# Reshaping a nanobody against an Afipia glutathione peroxidase

A lysine on a loop of the glutathione peroxidase from Afipia gave its binding site a distinctive positive charge. In the starting complex it lay close to both an aspartate and an arginine of the nanobody, while a hydrophobic patch and a stretch of strand backbone made up much of the remaining site.

Target sequence, which may be a single domain: MSDELPDRLSVDPNSPFYDEKVLSRDIGIRFKGVEKTNIEEYCVSEGWVRMAVGSAKDRHGNPVTMKFSGTVEPYFKS

Starting nanobody: QLQLVESGGGLVQPGGSLRLSCEASGWSAFVRYRGWYRQAPGKQRELVAFIDEDGGTNYADSVKGRFTISRDNAKNTVYLQMNSLRPEDTAIYYCAKALSGEAIRDPGKGIYWGKGTPVTVSS

Computed backbone of the complex, before any changes:
């Protein structure tokens, strides 16, 4: 089992970046130096997070999201 | 690991009230939904209520107006206030964390369960 977080990680089970074992851990995300929640996906090397925006939902009940560019620092909380 | 600890279940008379609590021992920036499910003997587990990170709530039709889900972010705890209880509310109540709305509606991947707390409503 890897003790390192992947470069890219998504909560979408249809994404190639979905990883059930990693997602089961306590994970924090700092984005541009600020702790963030409601993260749907991140990519460290490309420098972005995908976050929920507003209360809108898609046809599957998932929040509408957007990508935001900036420095991403994922970490295991425990 | 994301772990969930339920409490507050028990035996109550019809018309009574109970408050269930679900404390999480860990936290993740990816967990977006918290909720309650229940399973009566011989029946499938069914969604009761859920709450998202923005405080948006949703309830099963059978509990609307009687049950209220709420959360206390400082304590990493979600509550289910159950009023006007009926014998058909008898079930094991499970706390859940979900990564997506799909995981709530079709539980499989991306959902994590507590051990359950039994609730009995009997005349």
């Amino acid at each position: 089992m890897s003790d390192e977080l992947p470069d890219r990680l998504s909560v979408d089970p249809n994404s190639p970046f979905y990883d059930e074992k990693v997602l089961s851990r306590d994970i924090g995300i700092r984005f541009k130096g600020v702790e963030k929640t409601n993260i749907e996906e991140y990519c460290v090397s490309e420098g972005w997070v995908r976050m929920a925006v507003g209360s809108a939902k898609d046809r599957h009940g998932n929040p509408v999201t957007m990508k935001f560019s900036g420095t991403v620092e994922p970490y295991f909380k425990s | 690991q994301l772990q969930l600890v339920e409490s507050g279940g028990g035996l109550v008379q019809p018309g009574g009230s109970l408050r269930l609590s679900c404390e999480a021992s860990g936290w993740s920036a990816f967990v977006r939904y918290r909720g309650w499910y229940r399973q009566a003997p011989g029946k499938q587990r069914e969604l009761v209520a859920f709450i998202d990170e923005d405080g948006g709530t949703n309830y099963a039709d059978s509990v609307k107006g009687r049950f209220t889900i709420s959360r206390d972010n400082a304590k990493n705890t979600v509550y289910l206030q159950m009023n006007s209880l009926r014998p058909e509310d008898t079930a094991i109540y499970y706390c859940a964390k979900a990564l997506s709305g799909e995981a709530i509606r079709d539980p499989g991947k991306g959902i994590y369960w507590g051990k359950g707390t039994p609730v009995t409503v009997s005349s």

Every structure and binding outcome here is a computer prediction, and none was measured. Residues are numbered sequentially along each chain, without an antibody numbering scheme.

That lysine, target K57, formed a salt bridge with binder D52 in CDR2. From CDR1, F30 nestled among target L9, V11, L23, I27, I29, I39, E40 and Y42, and A29 made backbone hydrogen bonds with target I27, N38 and I39. CDR3 laid L99 against target V11 and L23. Each trial made one mutation in the incumbent, the best design up to that point.

## Trial 1: Y112V

The Y112V variant was predicted to be a weaker binder than the starting design. Y112 in CDR3 had rested against target S24. Valine is shorter and may not span that gap, but its placement was too uncertain to confirm this.

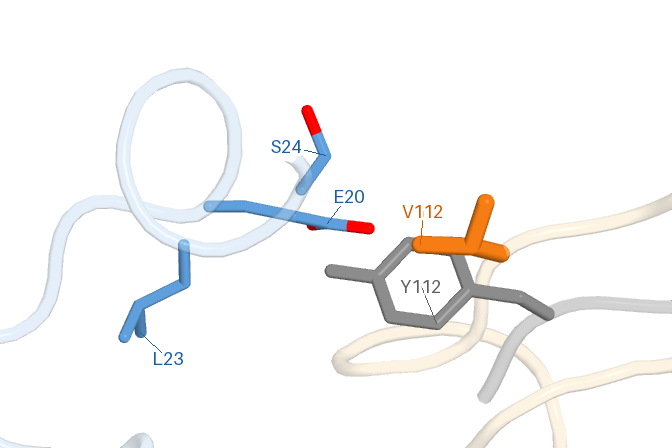
Y112V near target E20, L23 and S24, with the old side chain in gray, the new one in orange and target residues in blue. In every panel, a dashed line is a polar contact in that particular model; the description keeps to bonds found in a majority of the models.

## Trial 2: Y33K

Y33K was a probable wash in the model. Y33 in CDR1 had only grazed target K57, G61 and P63. The lysine hydrogen-bonded to the G61 backbone but brought a positive charge near K57. Binder E53 and D54 gained salt bridges to K57, while binder R32 lost its bond to target N38. Gains and losses may have cancelled, and the tyrosine stayed.

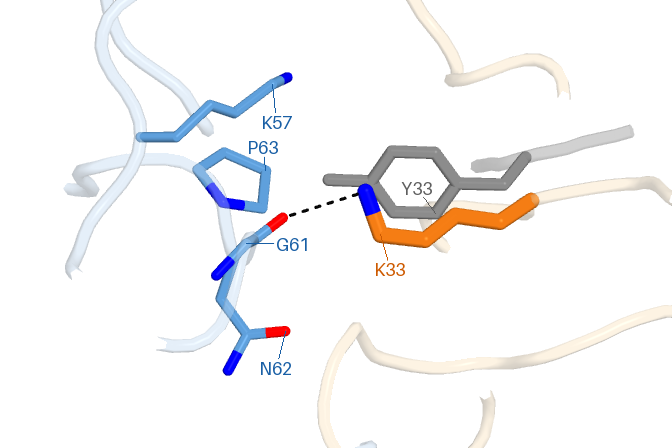
Y33K beside target K57, G61, N62 and P63.

## Trial 3: F30W

Engineered into the incumbent, F30W greatly loosened predicted binding. F30 in CDR1 had been surrounded by the target's hydrophobic patch, including L9, L23, I27 and I39, and the tryptophan could not be placed reliably. A pocket that fits a phenyl ring closely may have no room for the larger indole.

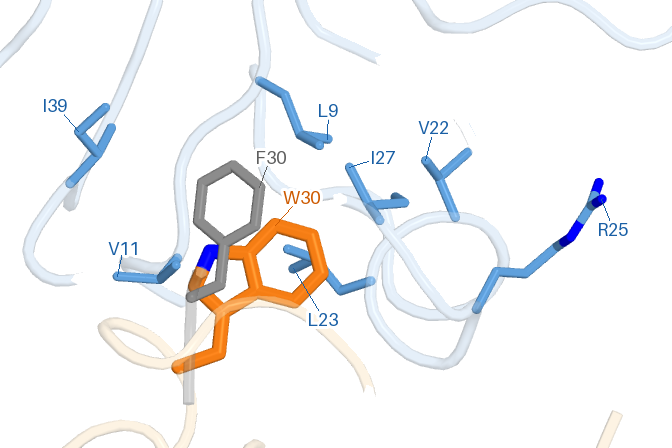
F30W among target L9, V11, L23, I27 and I39.

## Trial 4: S100T

After S100T, the nanobody was expected to bind more tightly, and this variant became the incumbent. S100 in CDR3 had only brushed target N62, whereas threonine leaned on target V11. Its added methyl group plausibly extended the hydrophobic contact made by neighboring binder L99. Along the same loop, E102 gained a hydrogen bond to target N62 and K109 settled against target P13.

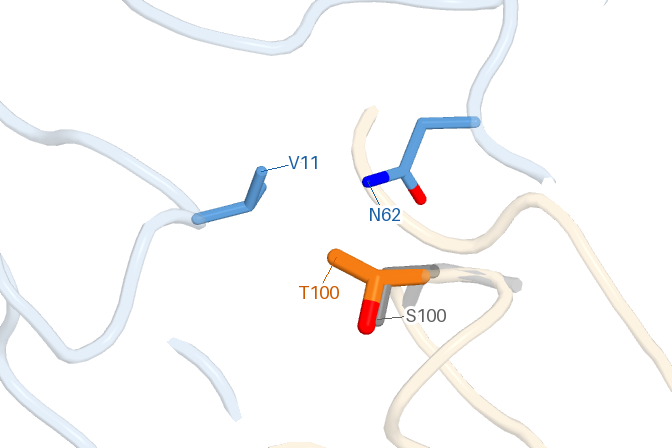
S100T with target V11 and N62.

## Trial 5: W27F

With W27F, the modelled complex held together about as well as before. W27 in CDR1 had lain against target E35, T37 and K77, while phenylalanine only skimmed target D26, I27 and K77. The tryptophan's packing therefore seemed to contribute little, although with nothing gained the incumbent kept it.

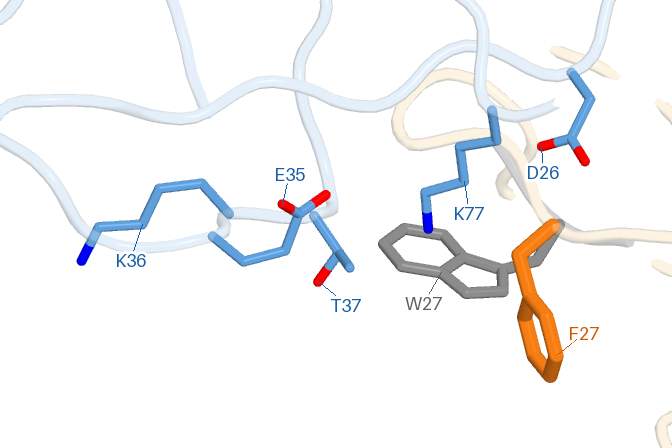
W27F near target D26, E35, T37 and K77.

## Trial 6: A29Q

In silico, the A29Q variant's affinity declined sharply relative to the incumbent. A29 in CDR1 had paired its backbone with target I27, N38 and I39 and tucked its methyl group against I29 and I39. The model found no dependable position for glutamine. Backbone pairing draws two chains very close, which probably left little space for a longer side chain.

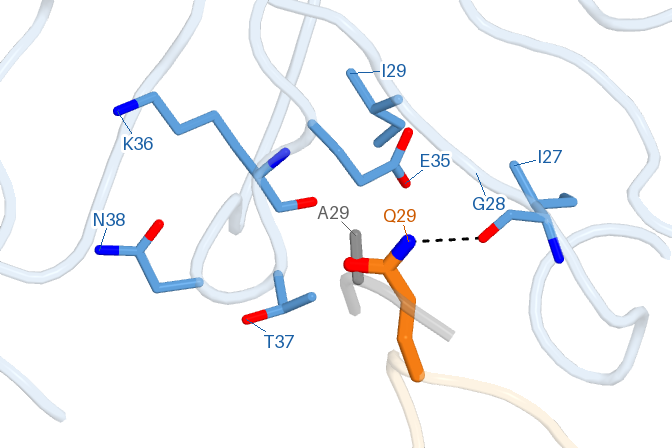
A29Q alongside target I27, I29, T37 and N38.

## Trial 7: E102H

The E102H variant was computed to be a weaker binder than the incumbent. E102 in CDR3 had hydrogen-bonded to target N62, but histidine made no lasting contact, and the backbone of binder G101 also let go of N62. A flexible carboxylate may meet the asparagine's amide more easily than a ring can.

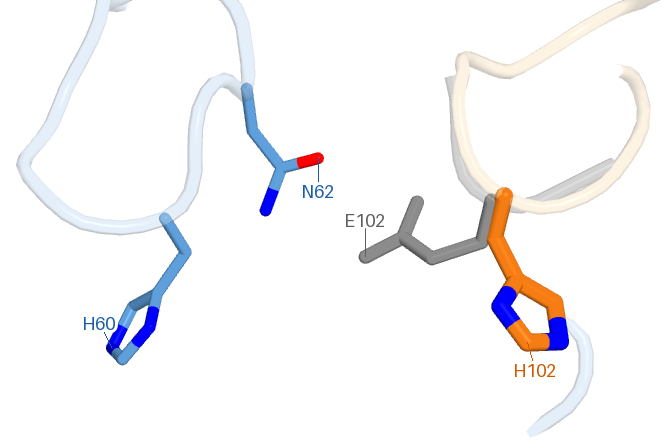
E102H near target H60 and N62.

## Trial 8: Y112N

Y112N was a probable impairment in the model, and a large one. In the incumbent, Y112 in CDR3 lay across helix residues E20 and S24 of the target and hydrogen-bonded to the E20 backbone. Asparagine kept only a faint touch on S24. Together with the valine result, this suggested that the helix needs a broad side chain to cover it.

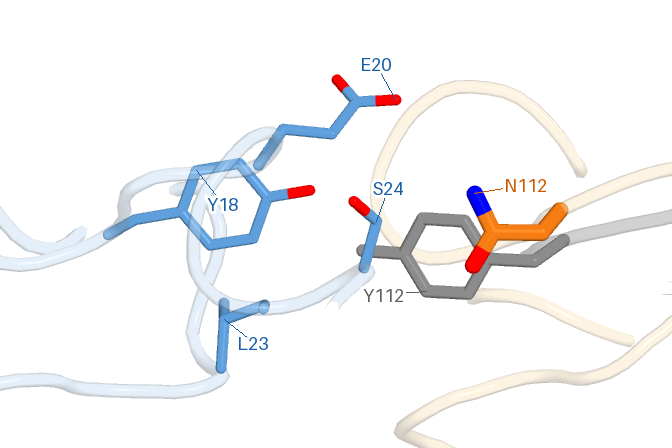
Y112N facing target Y18, E20, L23 and S24.

## Trial 9: S28N

Introduced into the incumbent, S28N loosened predicted binding severely. S28 in CDR1 had sat lightly against target R25, D26 and I27. Asparagine pressed more fully on D26, but binder W27 lost its packing with target K77 and binder E102 its bond to target N62. Extra bulk next to binder A29 may have disturbed how the loop was seated.

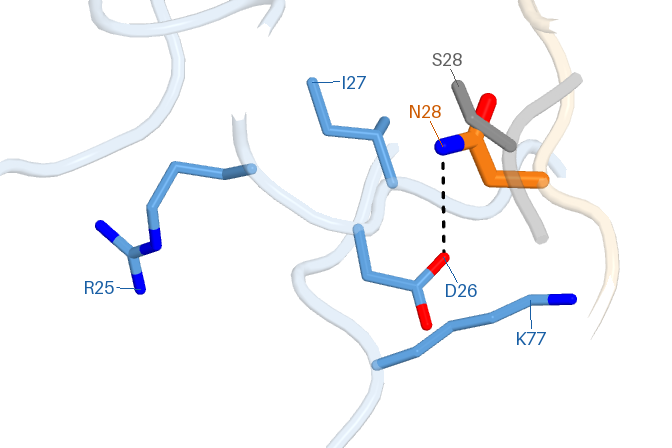
S28N beside target R25, D26, I27 and K77.

## Trial 10: Y33L

After Y33L, the nanobody was expected to bind far more loosely. In this incumbent, Y33 in CDR1 hydrogen-bonded to the backbone of target G61, whereas leucine found no stable partner. Binder D52 lost its salt bridge to target K57 and binder T100 left target V11, and new hydrogen bonds to target D26 and K77 did not compensate. Tyrosine and the tolerated lysine both have a polar tip that can reach G61, which may be what leucine lacked.

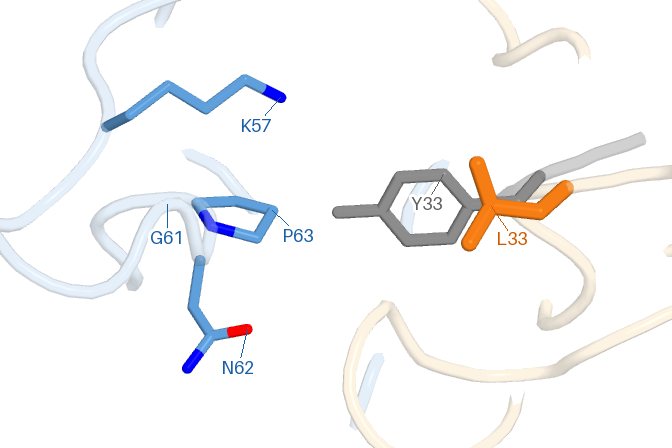
Y33L beside target K57, G61, N62 and P63.

## Trial 11: G108P

Owing to G108P, the modelled complex weakened greatly. G108 in CDR3 had made no consistent target contact, and proline only grazed target E20, while binder E102 lost its bond to target N62. These contacts hardly explain so large a drop. Proline's rigid ring may have prevented a loop shape that glycine allowed.

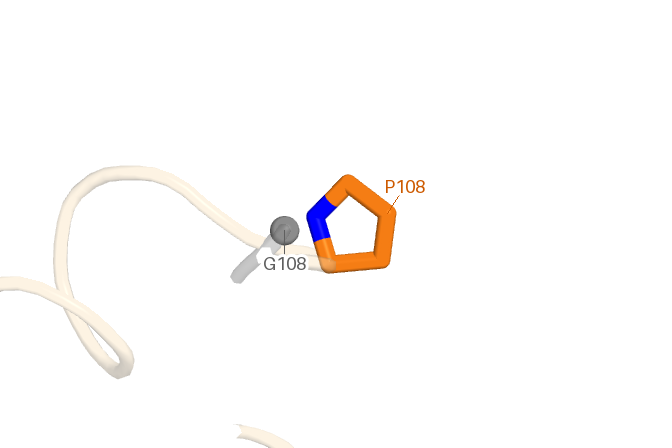
G108P, with no target residue close enough to be drawn.

## Trial 12: T100H

In silico, the T100H variant's affinity fell below the incumbent's. This CDR3 position traded threonine's contact with target V11 for histidine's with target P13, and binder E102 again lost target N62. Both serine and histidine missed V11 and fared worse than threonine, which pointed to the value of a compact contact there.

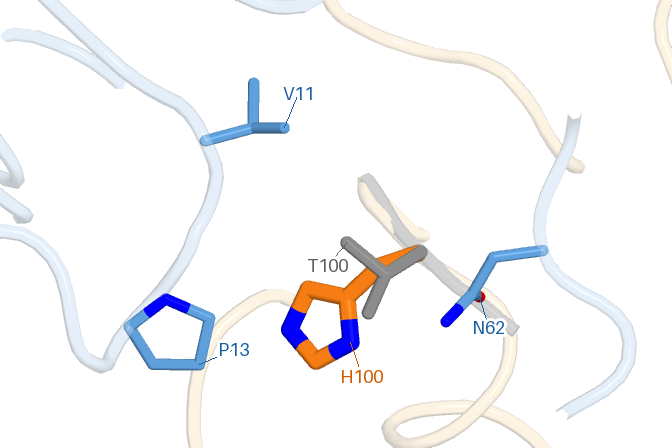
T100H with target V11, P13 and N62.

## Trial 13: R32K

The R32K variant was predicted to bind more weakly than the incumbent. Despite the like charge of target K57 nearby, R32 in CDR1 had hydrogen-bonded to target N38 and rested on target P63. Lysine scarcely reached N38, and new hydrogen bonds from binder W27, S28 and E53 did not make up the difference. Since the charge was unchanged, arginine's reach and flat guanidinium group probably mattered.

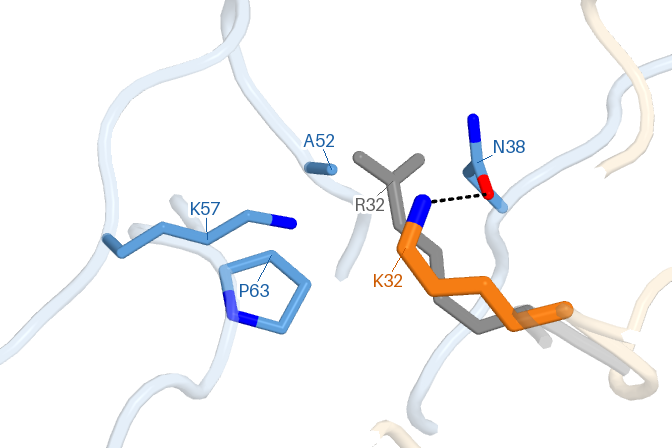
R32K among target N38, A52, K57 and P63.

## Trial 14: G56S

G56S was a probable improvement in the model and joined S100T in the incumbent. G56 in CDR2 had no regular target contact, while serine just reached target K57. Elsewhere, binder G101 lost its backbone bond to target N62. A small hydroxyl group is a suitable neighbor for lysine, but so light a contact does not fully explain the gain.

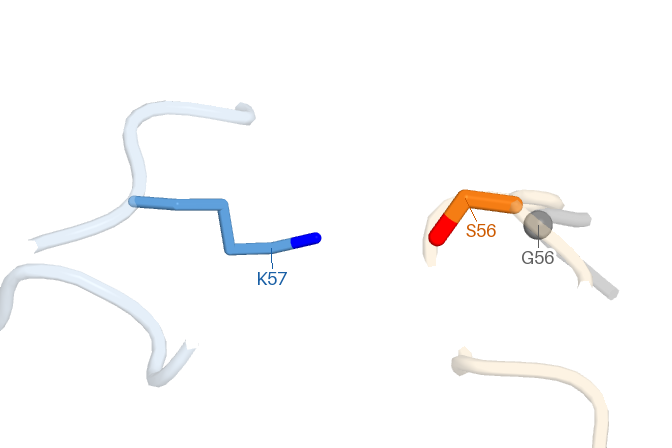
G56S near target K57.

## Trial 15: Y112W

Built into the incumbent, Y112W tightened predicted binding and was carried forward. The CDR3 tyrosine had covered target E20 and S24, and tryptophan kept both while adding L23. Its broader ring apparently reached more of the helix's hydrophobic surface, consistent with the losses seen for the smaller valine and asparagine. Binder S56 also gained a hydrogen bond to target K57.

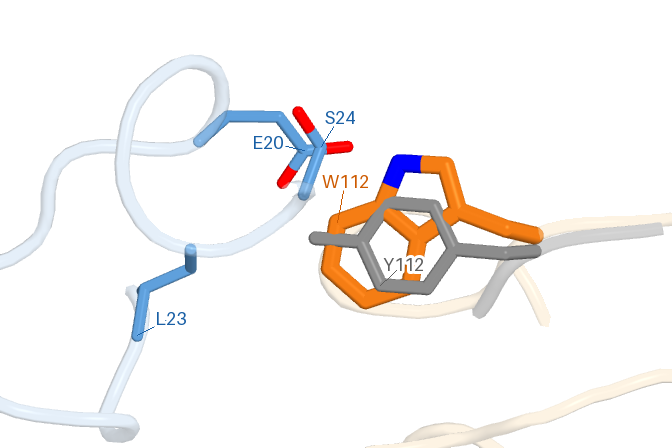
Y112W against target E20, L23 and S24.

## Trial 16: E53Y

After E53Y, the nanobody was expected to bind more loosely. Glutamate and tyrosine at this CDR2 position both lay against target N38, and binder R32 even gained packing there, so the contacts do not explain the result. One possibility is that removing a negative charge near target K57 and binder R32 was unfavorable.

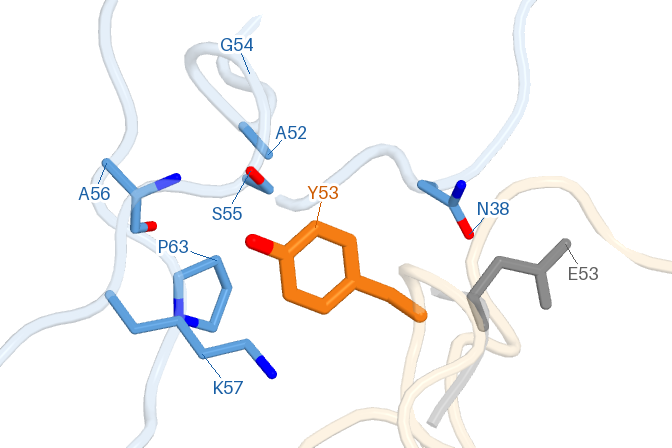
E53Y near target N38, A52, K57 and P63.

## Trial 17: D54W

Owing to D54W, the computed complex became much weaker. D54 in CDR2 had formed a salt bridge with target K57. Tryptophan instead spread over target N38, A52, G54, S55 and P63, while binder R32 lost its contact with P63 and binder S56 its bond to K57. The added surface apparently could not replace the polar network around the lysine.

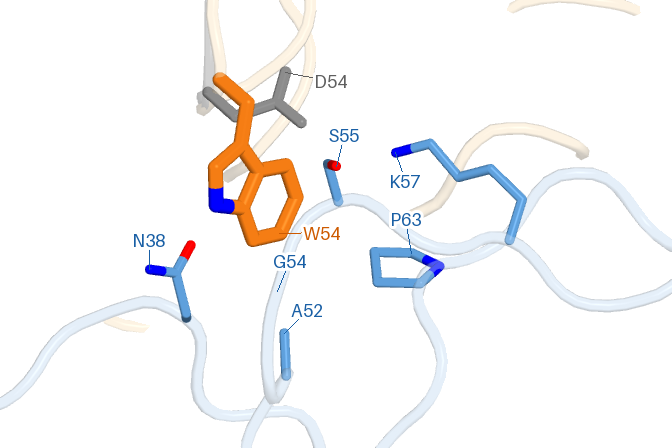
D54W among target N38, A52, S55, K57 and P63.

## Trial 18: A29Y

In silico, the A29Y variant's affinity dropped far below the incumbent's. The tyrosine made extensive contacts from CDR1, including hydrogen bonds to the backbone of target K36, N38 and I39. However, alanine's backbone pairing with target I27, N38 and I39 gave way to pairing with R25, and binder F30 lost touch with target I39 and Y42. As with glutamine, bulk probably pushed the loop out of place.

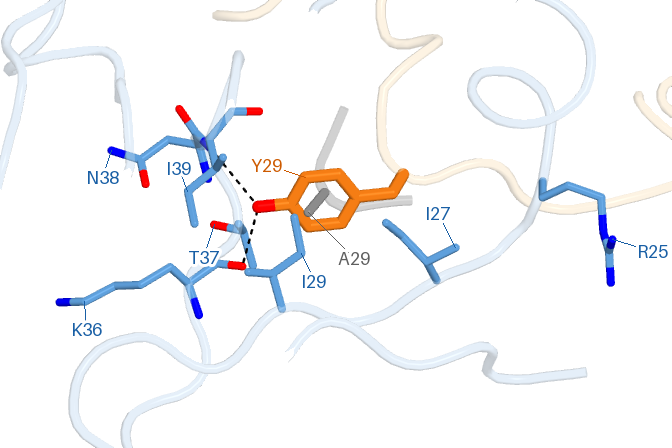
A29Y alongside target R25, I27, K36, N38 and I39.

## The final design

The best design of the series carried G56S+S100T+Y112W. It was predicted to bind far better than the start, and its interface was modelled with confidence.

Final nanobody: QLQLVESGGGLVQPGGSLRLSCEASGWSAFVRYRGWYRQAPGKQRELVAFIDEDGSTNYADSVKGRFTISRDNAKNTVYLQMNSLRPEDTAIYYCAKALTGEAIRDPGKGIWWGKGTPVTVSS

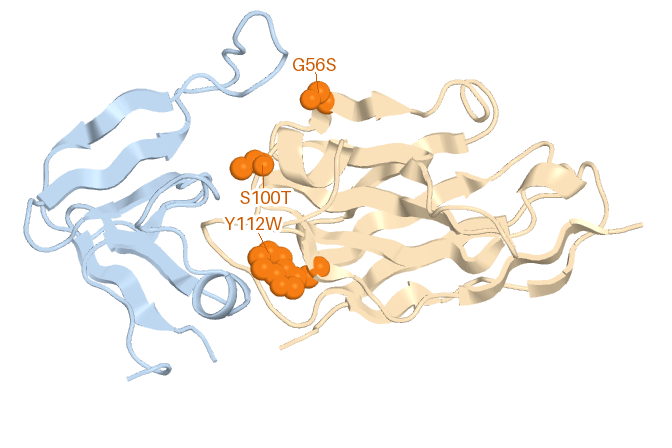
The whole final complex, with the target in pale blue, the binder in pale orange and the side chains that differ from the start as orange spheres.

## What this target wants from a binder

The predictions favored a close fit in CDR1, with a small alanine at binder position 29 to allow backbone pairing and phenylalanine at 30 to fill the hydrophobic patch. They also favored serine at 28, arginine at 32 for target N38 and P63, and a long side chain with a polar tip at 33. Position 27 accepted either tryptophan or phenylalanine.

Around target K57, the favored CDR2 was acidic and polar, with salt bridges from D52 and D54, a hydrogen bond from S56, and E53 nearby. In CDR3, the predictions preferred threonine at 100 beside L99 on target V11, glutamate at 102 for target N62, glycine over proline at 108, and tryptophan at 112 across the target's helix.

The changes to avoid, by these predictions, were added bulk at binder positions 28 to 30, leucine at 33, aromatic rings in place of the acids at 53 and 54, and small side chains at 112. Extra contact with the target tended to help only when the backbone pairing and the charged network stayed intact.